# Substitutions in an antibody Fv modelled against an Amphi-Trp domain protein

Target sequence: MSDKTVLLDVEETMLRYDAAVALRKLADDLAQGTLPSAEGGVAVGETLKVEMKGKVKPKDAGVKGSLKVELSWRT

Starting Fv: VH: EVQLVQSGAEVKKPGSSVKVSCKASGGTSRNYVISWVRQAPGQGLEWMGGILFTFGRANYAQKFQGRVTITADESTSTAYMELSSLRSEDTAVYYCARHLYYLPLVNSWGQGTLVTVSS VL: NFMLTQPHSVSESPGKTVTISCTRSSGSIEYYGVYWYQQRPGSAPTTVIYRESGRPSGVPDRFSGSIDSSSNSASLTISGLKTEDEADYYCQSGDTRTDQVVFGGGTKLTVL

Co-folded model of the target and the binder:
């Protein structure tokens, strides 16, 4: 039933500049229309649904911020 | 903390092949690459290629295309580098190095494997 | 492809400051990033600086990095030089579109 192939699974603490480099690599892959897989690449659809959601809120001794991006497609 | 442990030193004759192993312990990630970097005596670091560990997808420096084969066994967390048609100028210390696919910052180095090619 | 050019050697006295440069021949060094490694004789390399100012745990804050976009170069600066800083230093960058990794030729730092 749940037959998923995981393509990306990155959970790392890094400087925001390094996060930007990582995101540029992802953007390059996306623009080329493929993501990495065991067979060389998984095709990305020509048309994407794009959701970008950012928020900032008070948390304990400071502020918590997040930026979430969801891209989805069908081929 | 991930540790990379490589196979022992090798002495080879010209024209033969060598296969060096690199076992990763203390972590795993489907987005990590094991790269191979060599260093001839008194020389600098030279990237040979790398493999995206989870998917077994290898990429090579142009200089080594056709002579090097990089493979991985995810079940044992071990990567391999095989260099064929060895020549004396292939005498070097061979390092494995672990980094993210999306960020080529090396964060763990193997101890190195000396390969000596002598007639 | 591209190259990273470093001076072959630099030297300076203990307590002083030294700067090691790394120039990228094509493509923006700021865009692609730069990373610095230290290699002491007989040892594997270790990471000292990521990009401009990131440093791994255990790396002293007297190690710093910077980027000069106008010359397309990066610099590793070591202040308060100590004799244990004597090592080879390598910069590294890449090409995120082709997954290529490139190291500079290395710089031998001598502390006199």
């Amino acid at each position: 039933m749940s037959d998923k192939t995981v393509l990306l699974d990155v959970e790392e603490t890094m400087l925001r500049y390094d996060a930007a480099v990582a995101l540029r690599k992802l953007a390059d892959d996306l623009a080329q229309g493929t993501l990495p897989s065991a067979e060389g690449g998984v095709a990305v659809g020509e048309t994407l649904k794009v959701e970008m959601k950012g928020k900032v809120k008070p948390k304990d001794a400071g502020v918590k911020g997040s930026l979430k991006v969801e891209l989805s497609w069908r081929t | 903390e991930v540790q990379l442990v490589q196979s022992g030193a090798e002495v080879k004759k010209p024209g033969s092949s060598v296969k060096v192993s690199c076992k990763a312990s203390g972590g795993t990630s489907r987005n990590y690459v094991i790269s191979w970097v060599r260093q001839a005596p008194g020389q600098g670091l030279e990237w040979m290629g790398g493999i995206l560990f989870t998917f077994g997808r290898a990429n090579y420096a142009q200089k080594f295309q056709g002579r090097v084969t990089i493979t991985a066994d995810e079940s044992t967390s071990t990567a391999y580098m095989e260099l064929s048609s060895l020549r004396s100028e292939d005498t070097a210390v061979y390092y494995c190095a672990r980094h993210l696919y999306y960020l080529p910052l090396v964060n763990s180095w193997g101890q190195g494997t000396l390969v000596t090619v002598s007639s | 492809n591209f190259m990273l050019t470093q001076p072959h050697s630099v030297s300076e006295s203990p307590g002083k400051t030294v700067t090691i440069s790394c120039t990228r021949s094509s493509g923006s060094i700021e865009y692609y990033g730069v990373y610095w490694y230290q290699q002491r004789p007989g040892s594997a390399p270790t990471t000292v600086i990521y990009r401009e100012s990131g440093r791994p745990s255990g790396v002293p804050d007297r190690f710093s990095g910077s980027i000069d976009s106008s010359s397309n170069s990066a610099s590793l600066t070591i202040s308060g030089l100590k004799t244990e800083d004597e090592a080879d230093y390598y910069c590294q960058s890449g090409d995120t579109r082709t997954d290529q990794v490139v190291f500079g030729g290395g710089t031998k730092l001598t502390v006199l």

The target was an Amphi-Trp domain-containing protein from *Fundidesulfovibrio*, or possibly one domain of it. The site comprised helical target residues between Y17 and Q32, flanked by loop residues between V6 and L15 and between P36 and G41. Binder residues are marked VH or VL, and numbering is sequential along each chain.

All structures and binding outcomes described here were computed predictions, not measurements. Each step modified the baseline, the best design up to that point. The starting Fv could not be placed reliably on the target.

## Step 1: VL G54→M

VL G54, in CDR-L2, had no assignable contacts. With methionine there, the complex was predicted to form about as readily as before. The added side chain left the binding orientation unresolved and was not retained.

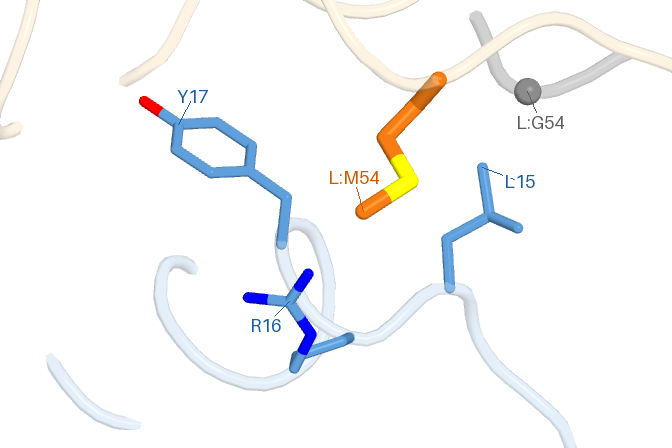
VL G54→M, with the old residue in gray, the new side chain in orange and target L15, R16 and Y17 in blue. Here and below, any dashes link polar atoms that lie close in one sampled model; only those that persist from model to model count as bonds in the text.

## Step 2: VH R30→V / VH N31→K / VL R97→D

These substitutions replaced two CDR-H1 residues and reversed a charge in CDR-L3, all at positions with unknown partners. Predicted affinity fell relative to the baseline, and the set was dropped. Placement remained uncertain, so contacts could not explain the decline.

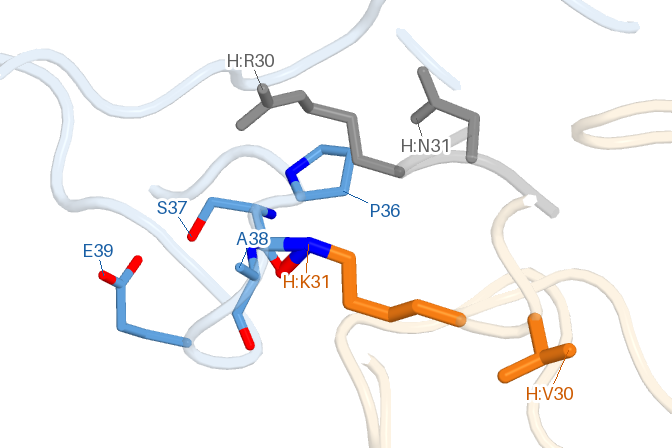
VH R30→V / VH N31→K near target P36, S37, A38 and E39, with the old binder superimposed on the new pose.

## Step 3: VL R97→Y

The same CDR-L3 arginine, still without defined partners, was changed alone to tyrosine. Modelled binding held roughly steady. No dependable binding mode emerged, and the arginine was kept.

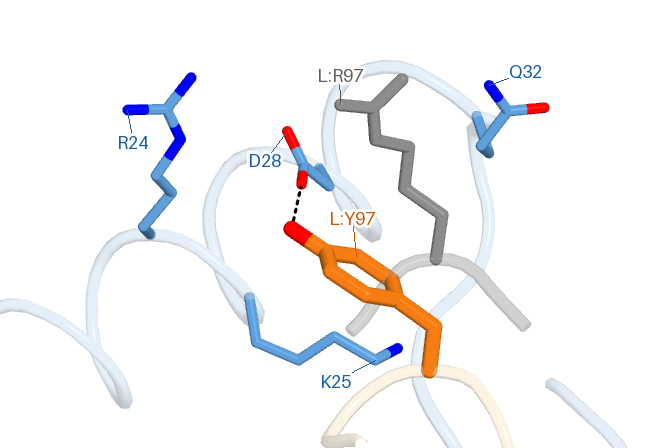
VL R97→Y with target R24, K25, D28 and Q32.

## Step 4: VH Y102→L

VH Y102 lay in CDR-H3, its contacts likewise undefined. With leucine in its place, the complex was predicted to form more readily, and the variant became the baseline.

The Fv now adopted a well-defined pose, with VH L102 against target L8, A22, K25 and L26. These residues offered a largely aliphatic surface between loop and helix, counting the hydrocarbon stem of the lysine. A compact, branched side chain probably fitted it better than a ring with a polar tip.

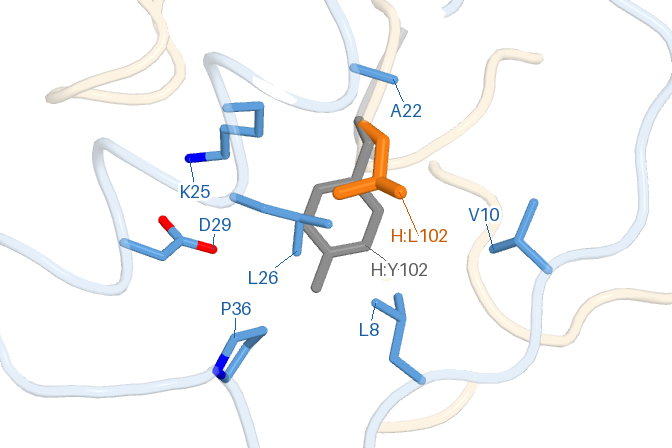
VH Y102→L among target L8, V10, A22, K25, L26, D29 and P36.

## Step 5: VL Y32→N

VL Y32, in CDR-L1, only grazed target V21 and D28. For the asparagine variant, predicted affinity rose, and the substitution was carried forward. VL N32 kept just a marginal contact with target V21, so no new interaction explained the gain. Removing a bulky ring that contributed little may have let neighboring residues settle against the helix.

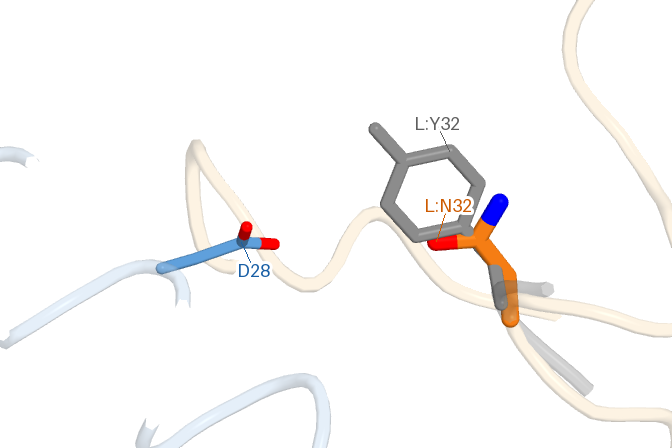
VL Y32→N beside target D28.

## Step 6: VL T96→G

VL T96, in CDR-L3, packed against target K25, made a backbone hydrogen bond to it, and also hydrogen-bonded to target D28. Introducing glycine gave much looser predicted binding, and the baseline stood. Only the backbone bond survived. The lost packing and side-chain hydrogen bond, with nothing added to compensate, probably accounted for the drop.

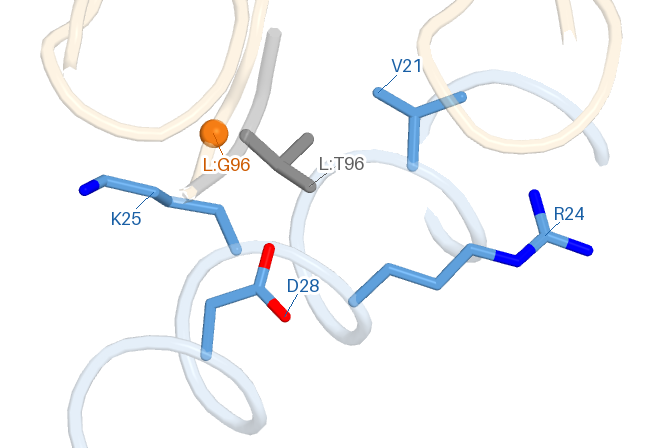
VL T96→G with target V21, R24, K25 and D28.

## Step 7: VH H99→R

VH H99, at the base of CDR-H3, had no persistent contact with the target. With arginine there, the complex was predicted to form less readily, so histidine stayed. The arginine found no partner either, while VH L102 lost its packing against target L8 and L26. This suggested that VH position 99 helped to orient the loop.

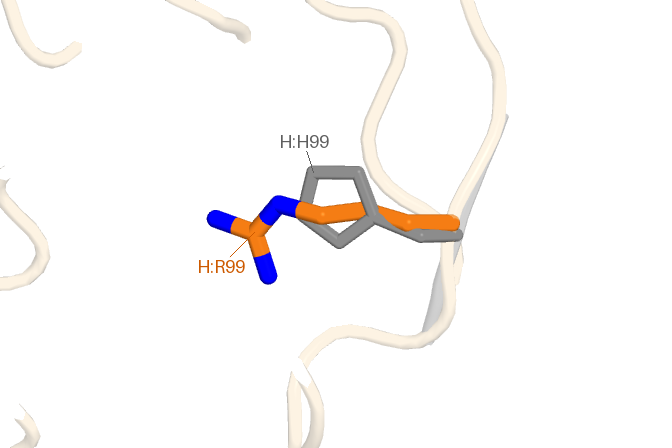
VH H99→R, with no target residue near enough to be drawn.

## Step 8: VL Y35→V

VL Y35, in CDR-L1, made only glancing contact with target D18 and V21. Predicted affinity fell sharply for the valine variant, which was discarded. Valine made no lasting contact, and VL Y31 lost its backbone hydrogen bond to target R24. The tyrosine may have supported the placement of CDR-L1 in a way that its sparse contacts did not reveal.

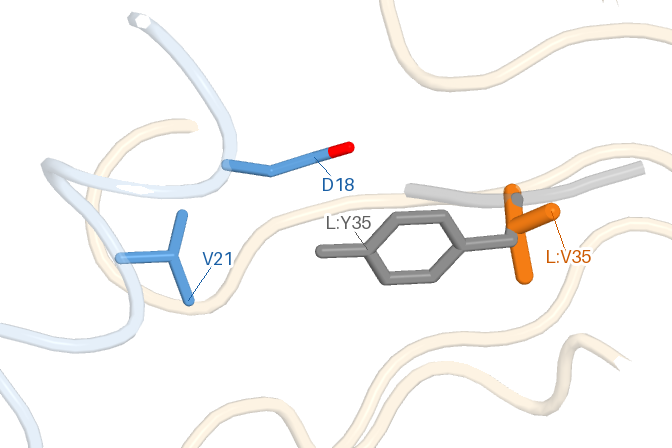
VL Y35→V near target D18 and V21.

## Step 9: VH L105→R

VH L105, in CDR-H3, did not consistently reach the target. Introducing arginine left predicted binding about the same, and the baseline was unchanged. VH R105 did form a salt bridge with target D18. The cost of desolvating the charges and ordering a flexible side chain may have offset that attraction.

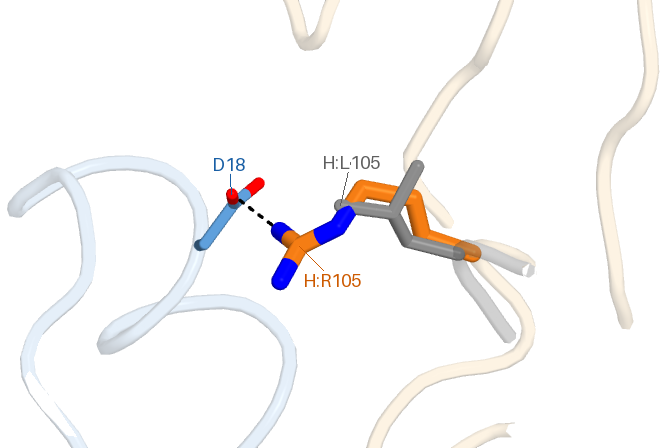
VH L105→R beside target D18.

## Step 10: VH L102→M / VL G33→V

VH L102 rested against target L8, A22, K25 and L26, while VL G33, in CDR-L1, brushed target V21. After both substitutions, the complex was predicted to form far less readily, and neither was kept.

The Fv could no longer be placed with confidence. Flexible methionine may have fitted the aliphatic patch less well, or valine may have strained a loop suited to glycine. The two effects could not be separated.

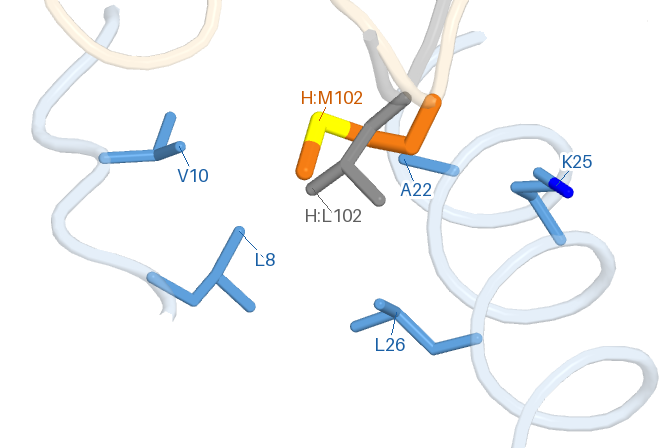
VH L102→M among target L8, V10, A22, K25 and L26.

## Step 11: VL T96→Y

VL T96, which engaged target K25 and D28, was changed this time to tyrosine. Modelled binding was much looser, and threonine was retained. The variant had no reliable pose to inspect, but a large ring plausibly lacked room where CDR-L3 approached the helix.

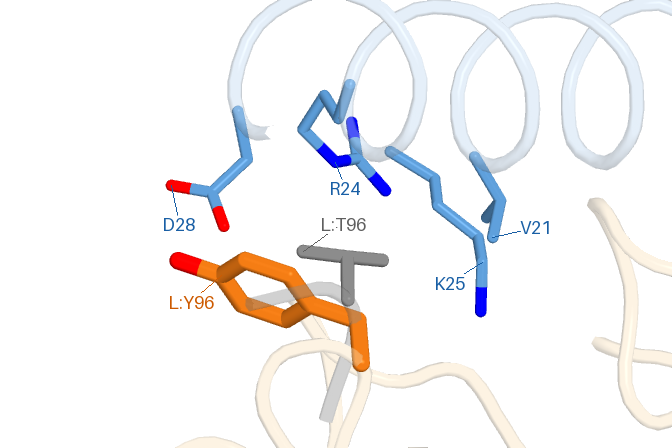
VL T96→Y with target V21, R24, K25 and D28.

## Step 12: VH N31→S / VH F55→V / VH L100→F

VH N31, in CDR-H1, hydrogen-bonded to the backbone of target L7 and D9 and packed against target L8 and V10. VH F55, in CDR-H2, covered target L7, P36, S37 and A38, and VH L100, in CDR-H3, met target V10 and E12. For the triple variant, predicted affinity fell steeply, and the baseline stood.

VH S31 still engaged target L8 and D9, VH V55 reached only target S37 and A38, and VH F100 shifted to target E12 and M14. New hydrogen bonds appeared along the target loops, but those from VH Y32 to target E12, and from VH Y101 and VL T96 to target K25, were lost. Reduced packing and a weaker hold on the helix probably outweighed the gains, although no single substitution could be blamed.

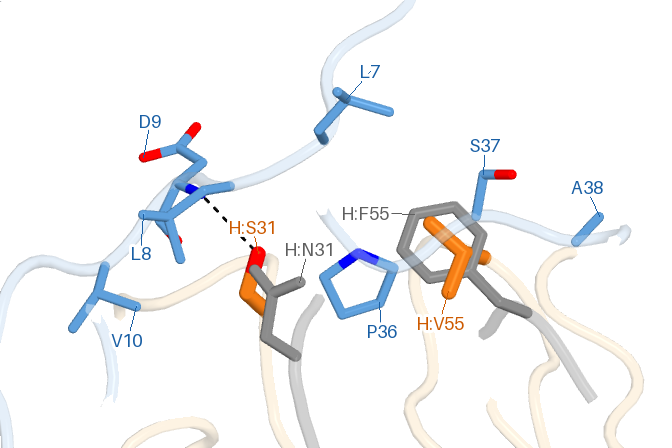
VH N31→S / VH F55→V with target L7 to V10 and P36 to A38.

## Step 13: VH L102→Y

This substitution restored the original tyrosine where leucine contacted target L8, A22, K25 and L26. The complex was predicted to form less readily, so leucine remained. Tyrosine touched the same residues, and the difference presumably lay in quality of fit or in the cost of bringing a hydroxyl near a nonpolar surface.

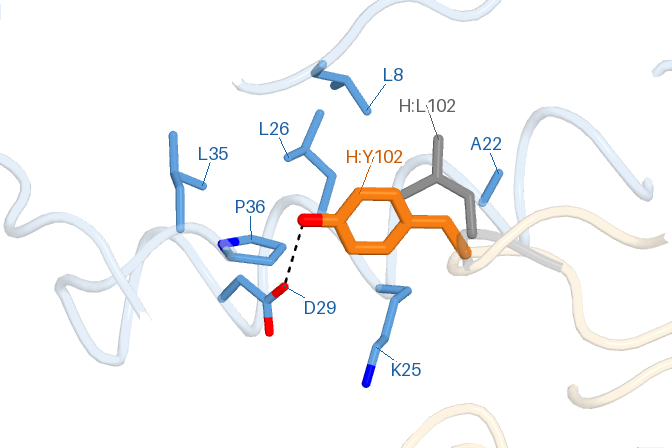
VH L102→Y among target L8, A22, K25, L26, D29, L35 and P36.

## Step 14: VH L105→R / VL Y31→W / VL T96→G

VH L105 had no stable partner, and VL T96 engaged target K25 and D28. VL Y31, in CDR-L1, packed against target R24, made a backbone hydrogen bond to it, and hydrogen-bonded to target D28. Predicted affinity rose for this combination, and all three substitutions entered the baseline.

VL W31 lay across target R24, A27 and D28, still hydrogen-bonded to the last. VH R105 paired with target D18, and VL G96 kept only its backbone bond to target K25. CDR-H1 contacts also shifted, with some packing lost at target V6 and V10.

Alone, the arginine had been neutral and the glycine strongly unfavorable. The broader indole surface was therefore a plausible source of the gain, perhaps with glycine making room for it, but tryptophan was never tested separately.

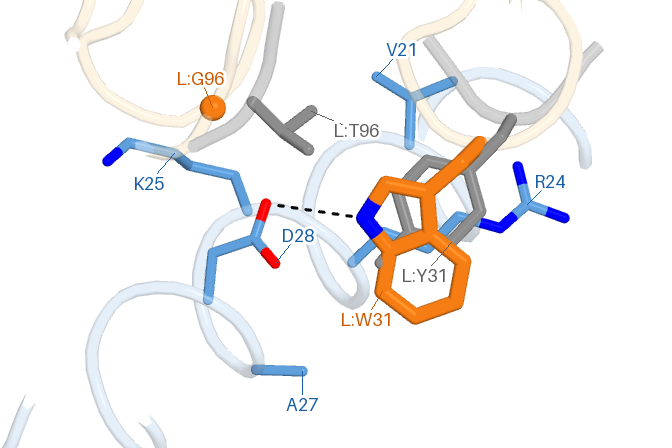
VL Y31→W / VL T96→G with target V21, R24, K25, A27 and D28.

## Step 15: VH V106→I

VH V106, late in CDR-H3, made no sustained target contact. Introducing isoleucine gave essentially steady predicted binding, and valine was kept. Isoleucine also stayed off the target, and small rearrangements around target V10 and E12 apparently brought no net benefit.

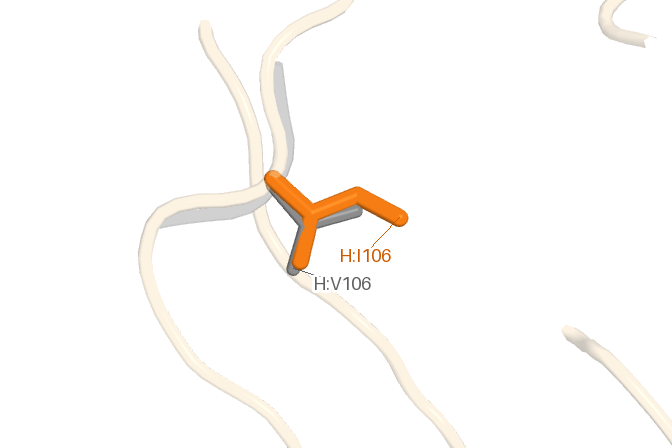
VH V106→I, with no target residue within drawing range.

## Step 16: VH N31→W / VH L102→Y / VL N32→I

VH N31 bonded to the backbone of target L7 and D9 and touched target L8. VH L102 occupied the aliphatic patch, and VL N32 skimmed target V21. With all three replaced, the complex was predicted to form much less readily, and the set was rejected.

VH W31 packed against target L8, V10, P36 and S37 but made no backbone bonds. VH Y102 added contact with target P36 and a hydrogen bond to target D29, while VL I32 remained marginal. VH L52 and VH F55 both lost target P36, and the latter also lost target S37. The larger rings may have crowded CDR-H2 off this loop.

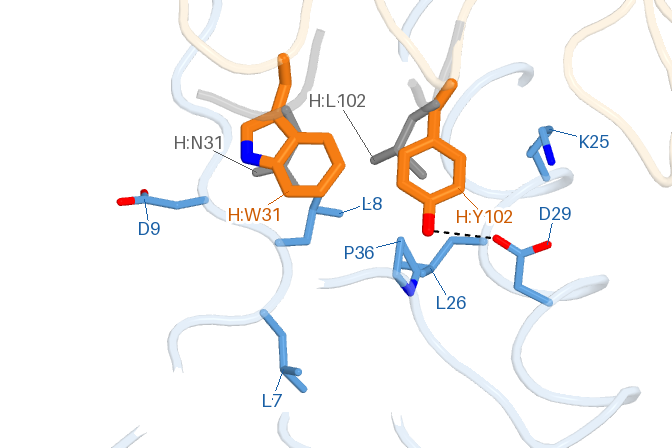
VH N31→W / VH L102→Y with target L7, L8, D9, K25, L26, D29 and P36.

## Step 17: VH L102→F

VH L102, still against target L8, A22, K25 and L26, was replaced by phenylalanine. Predicted affinity fell, and leucine was again retained. The ring reached target V10 but lost target L26, and VH L52 separated from target P36. Because phenylalanine lacks a hydroxyl, ring size and shape seemed the likelier problem for both aromatics.

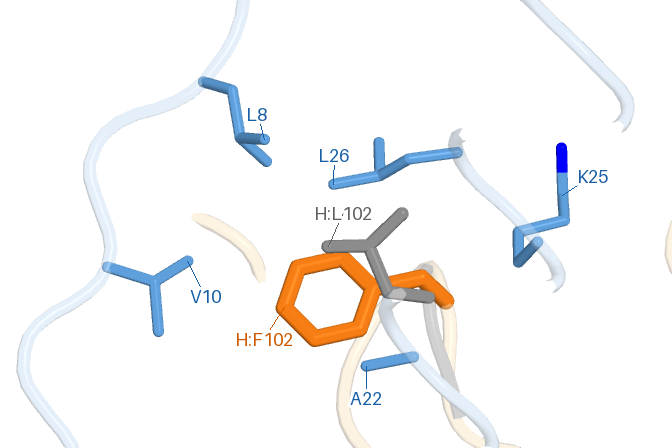
VH L102→F among target L8, V10, A22, K25 and L26.

## Step 18: VL R51→P / VL P56→L

Neither of these CDR-L2 residues had a regular partner on the target. Introducing the pair gave tighter predicted binding, and both were adopted.

VL P51 packed against target Y17, whereas VL L56 stayed out of contact. VH Y32 regained its hydrogen bond to target E12 in place of VH S29, and VH N31 traded its bond to target L7 for packing against target D9 and V10. Proline often sits favorably on aromatic rings, which may have helped, but a change in loop shape from either substitution was also possible.

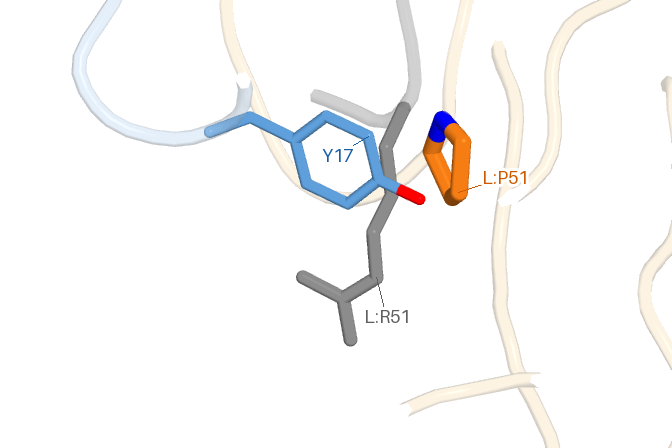
VL R51→P beside target Y17.

## The resulting design

The best design carried VH Y102→L / VH L105→R / VL Y31→W / VL Y32→N / VL R51→P / VL P56→L / VL T96→G. It had a confidently modelled interface and was predicted to bind far better than the starting Fv.

Final Fv: VH: EVQLVQSGAEVKKPGSSVKVSCKASGGTSRNYVISWVRQAPGQGLEWMGGILFTFGRANYAQKFQGRVTITADESTSTAYMELSSLRSEDTAVYYCARHLYLLPRVNSWGQGTLVTVSS VL: NFMLTQPHSVSESPGKTVTISCTRSSGSIEWNGVYWYQQRPGSAPTTVIYPESGRLSGVPDRFSGSIDSSSNSASLTISGLKTEDEADYYCQSGDGRTDQVVFGGGTKLTVL

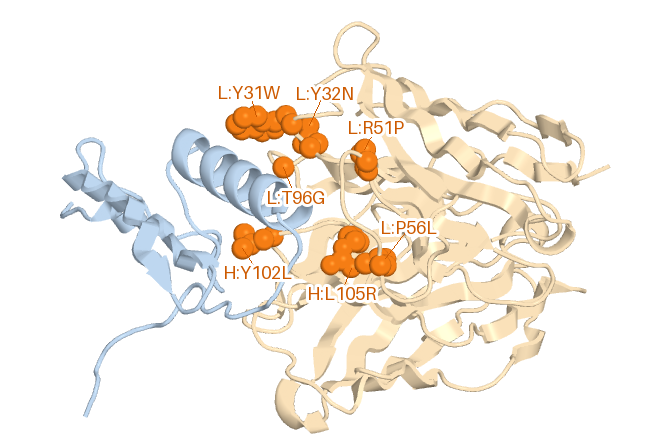
The whole complex, with the target in pale blue, the binder in pale orange and side chains that differ from the start as orange spheres.

## What the predictions favored against this target

At the center, the predictions favored aliphatic CDR-H3 side chains. Leucine at VH 102 suited the patch formed by target L8, A22, K25 and L26, flanked by VH L100 on target V10 and E12 and VH L103 on target M14, D18, V21 and A22.

Along the helix, the preferred design combined rings with polar partners. VL W31 covered target R24, A27 and D28, and VH Y101 hydrogen-bonded to target K25 and D29. VL Y35, Y50, P51 and I67 surrounded target Y17. Salt bridges joined VL R97, VL D99 and VH R105 to target D28, K25 and D18, respectively, although the last brought no gain alone. On the target loops, the design kept a small backbone-bonding residue at VH 31 and an aromatic at VH 55, neither of which was varied in isolation.

The predictions disfavored aromatics at VH 102, arginine at VH 99, tyrosine at VL 32 or VL 96, and valine at VL 35. Glycine at VL 96 was accepted only together with VL W31 and VH R105. Extra contacts generally did not help when they came at the expense of established packing.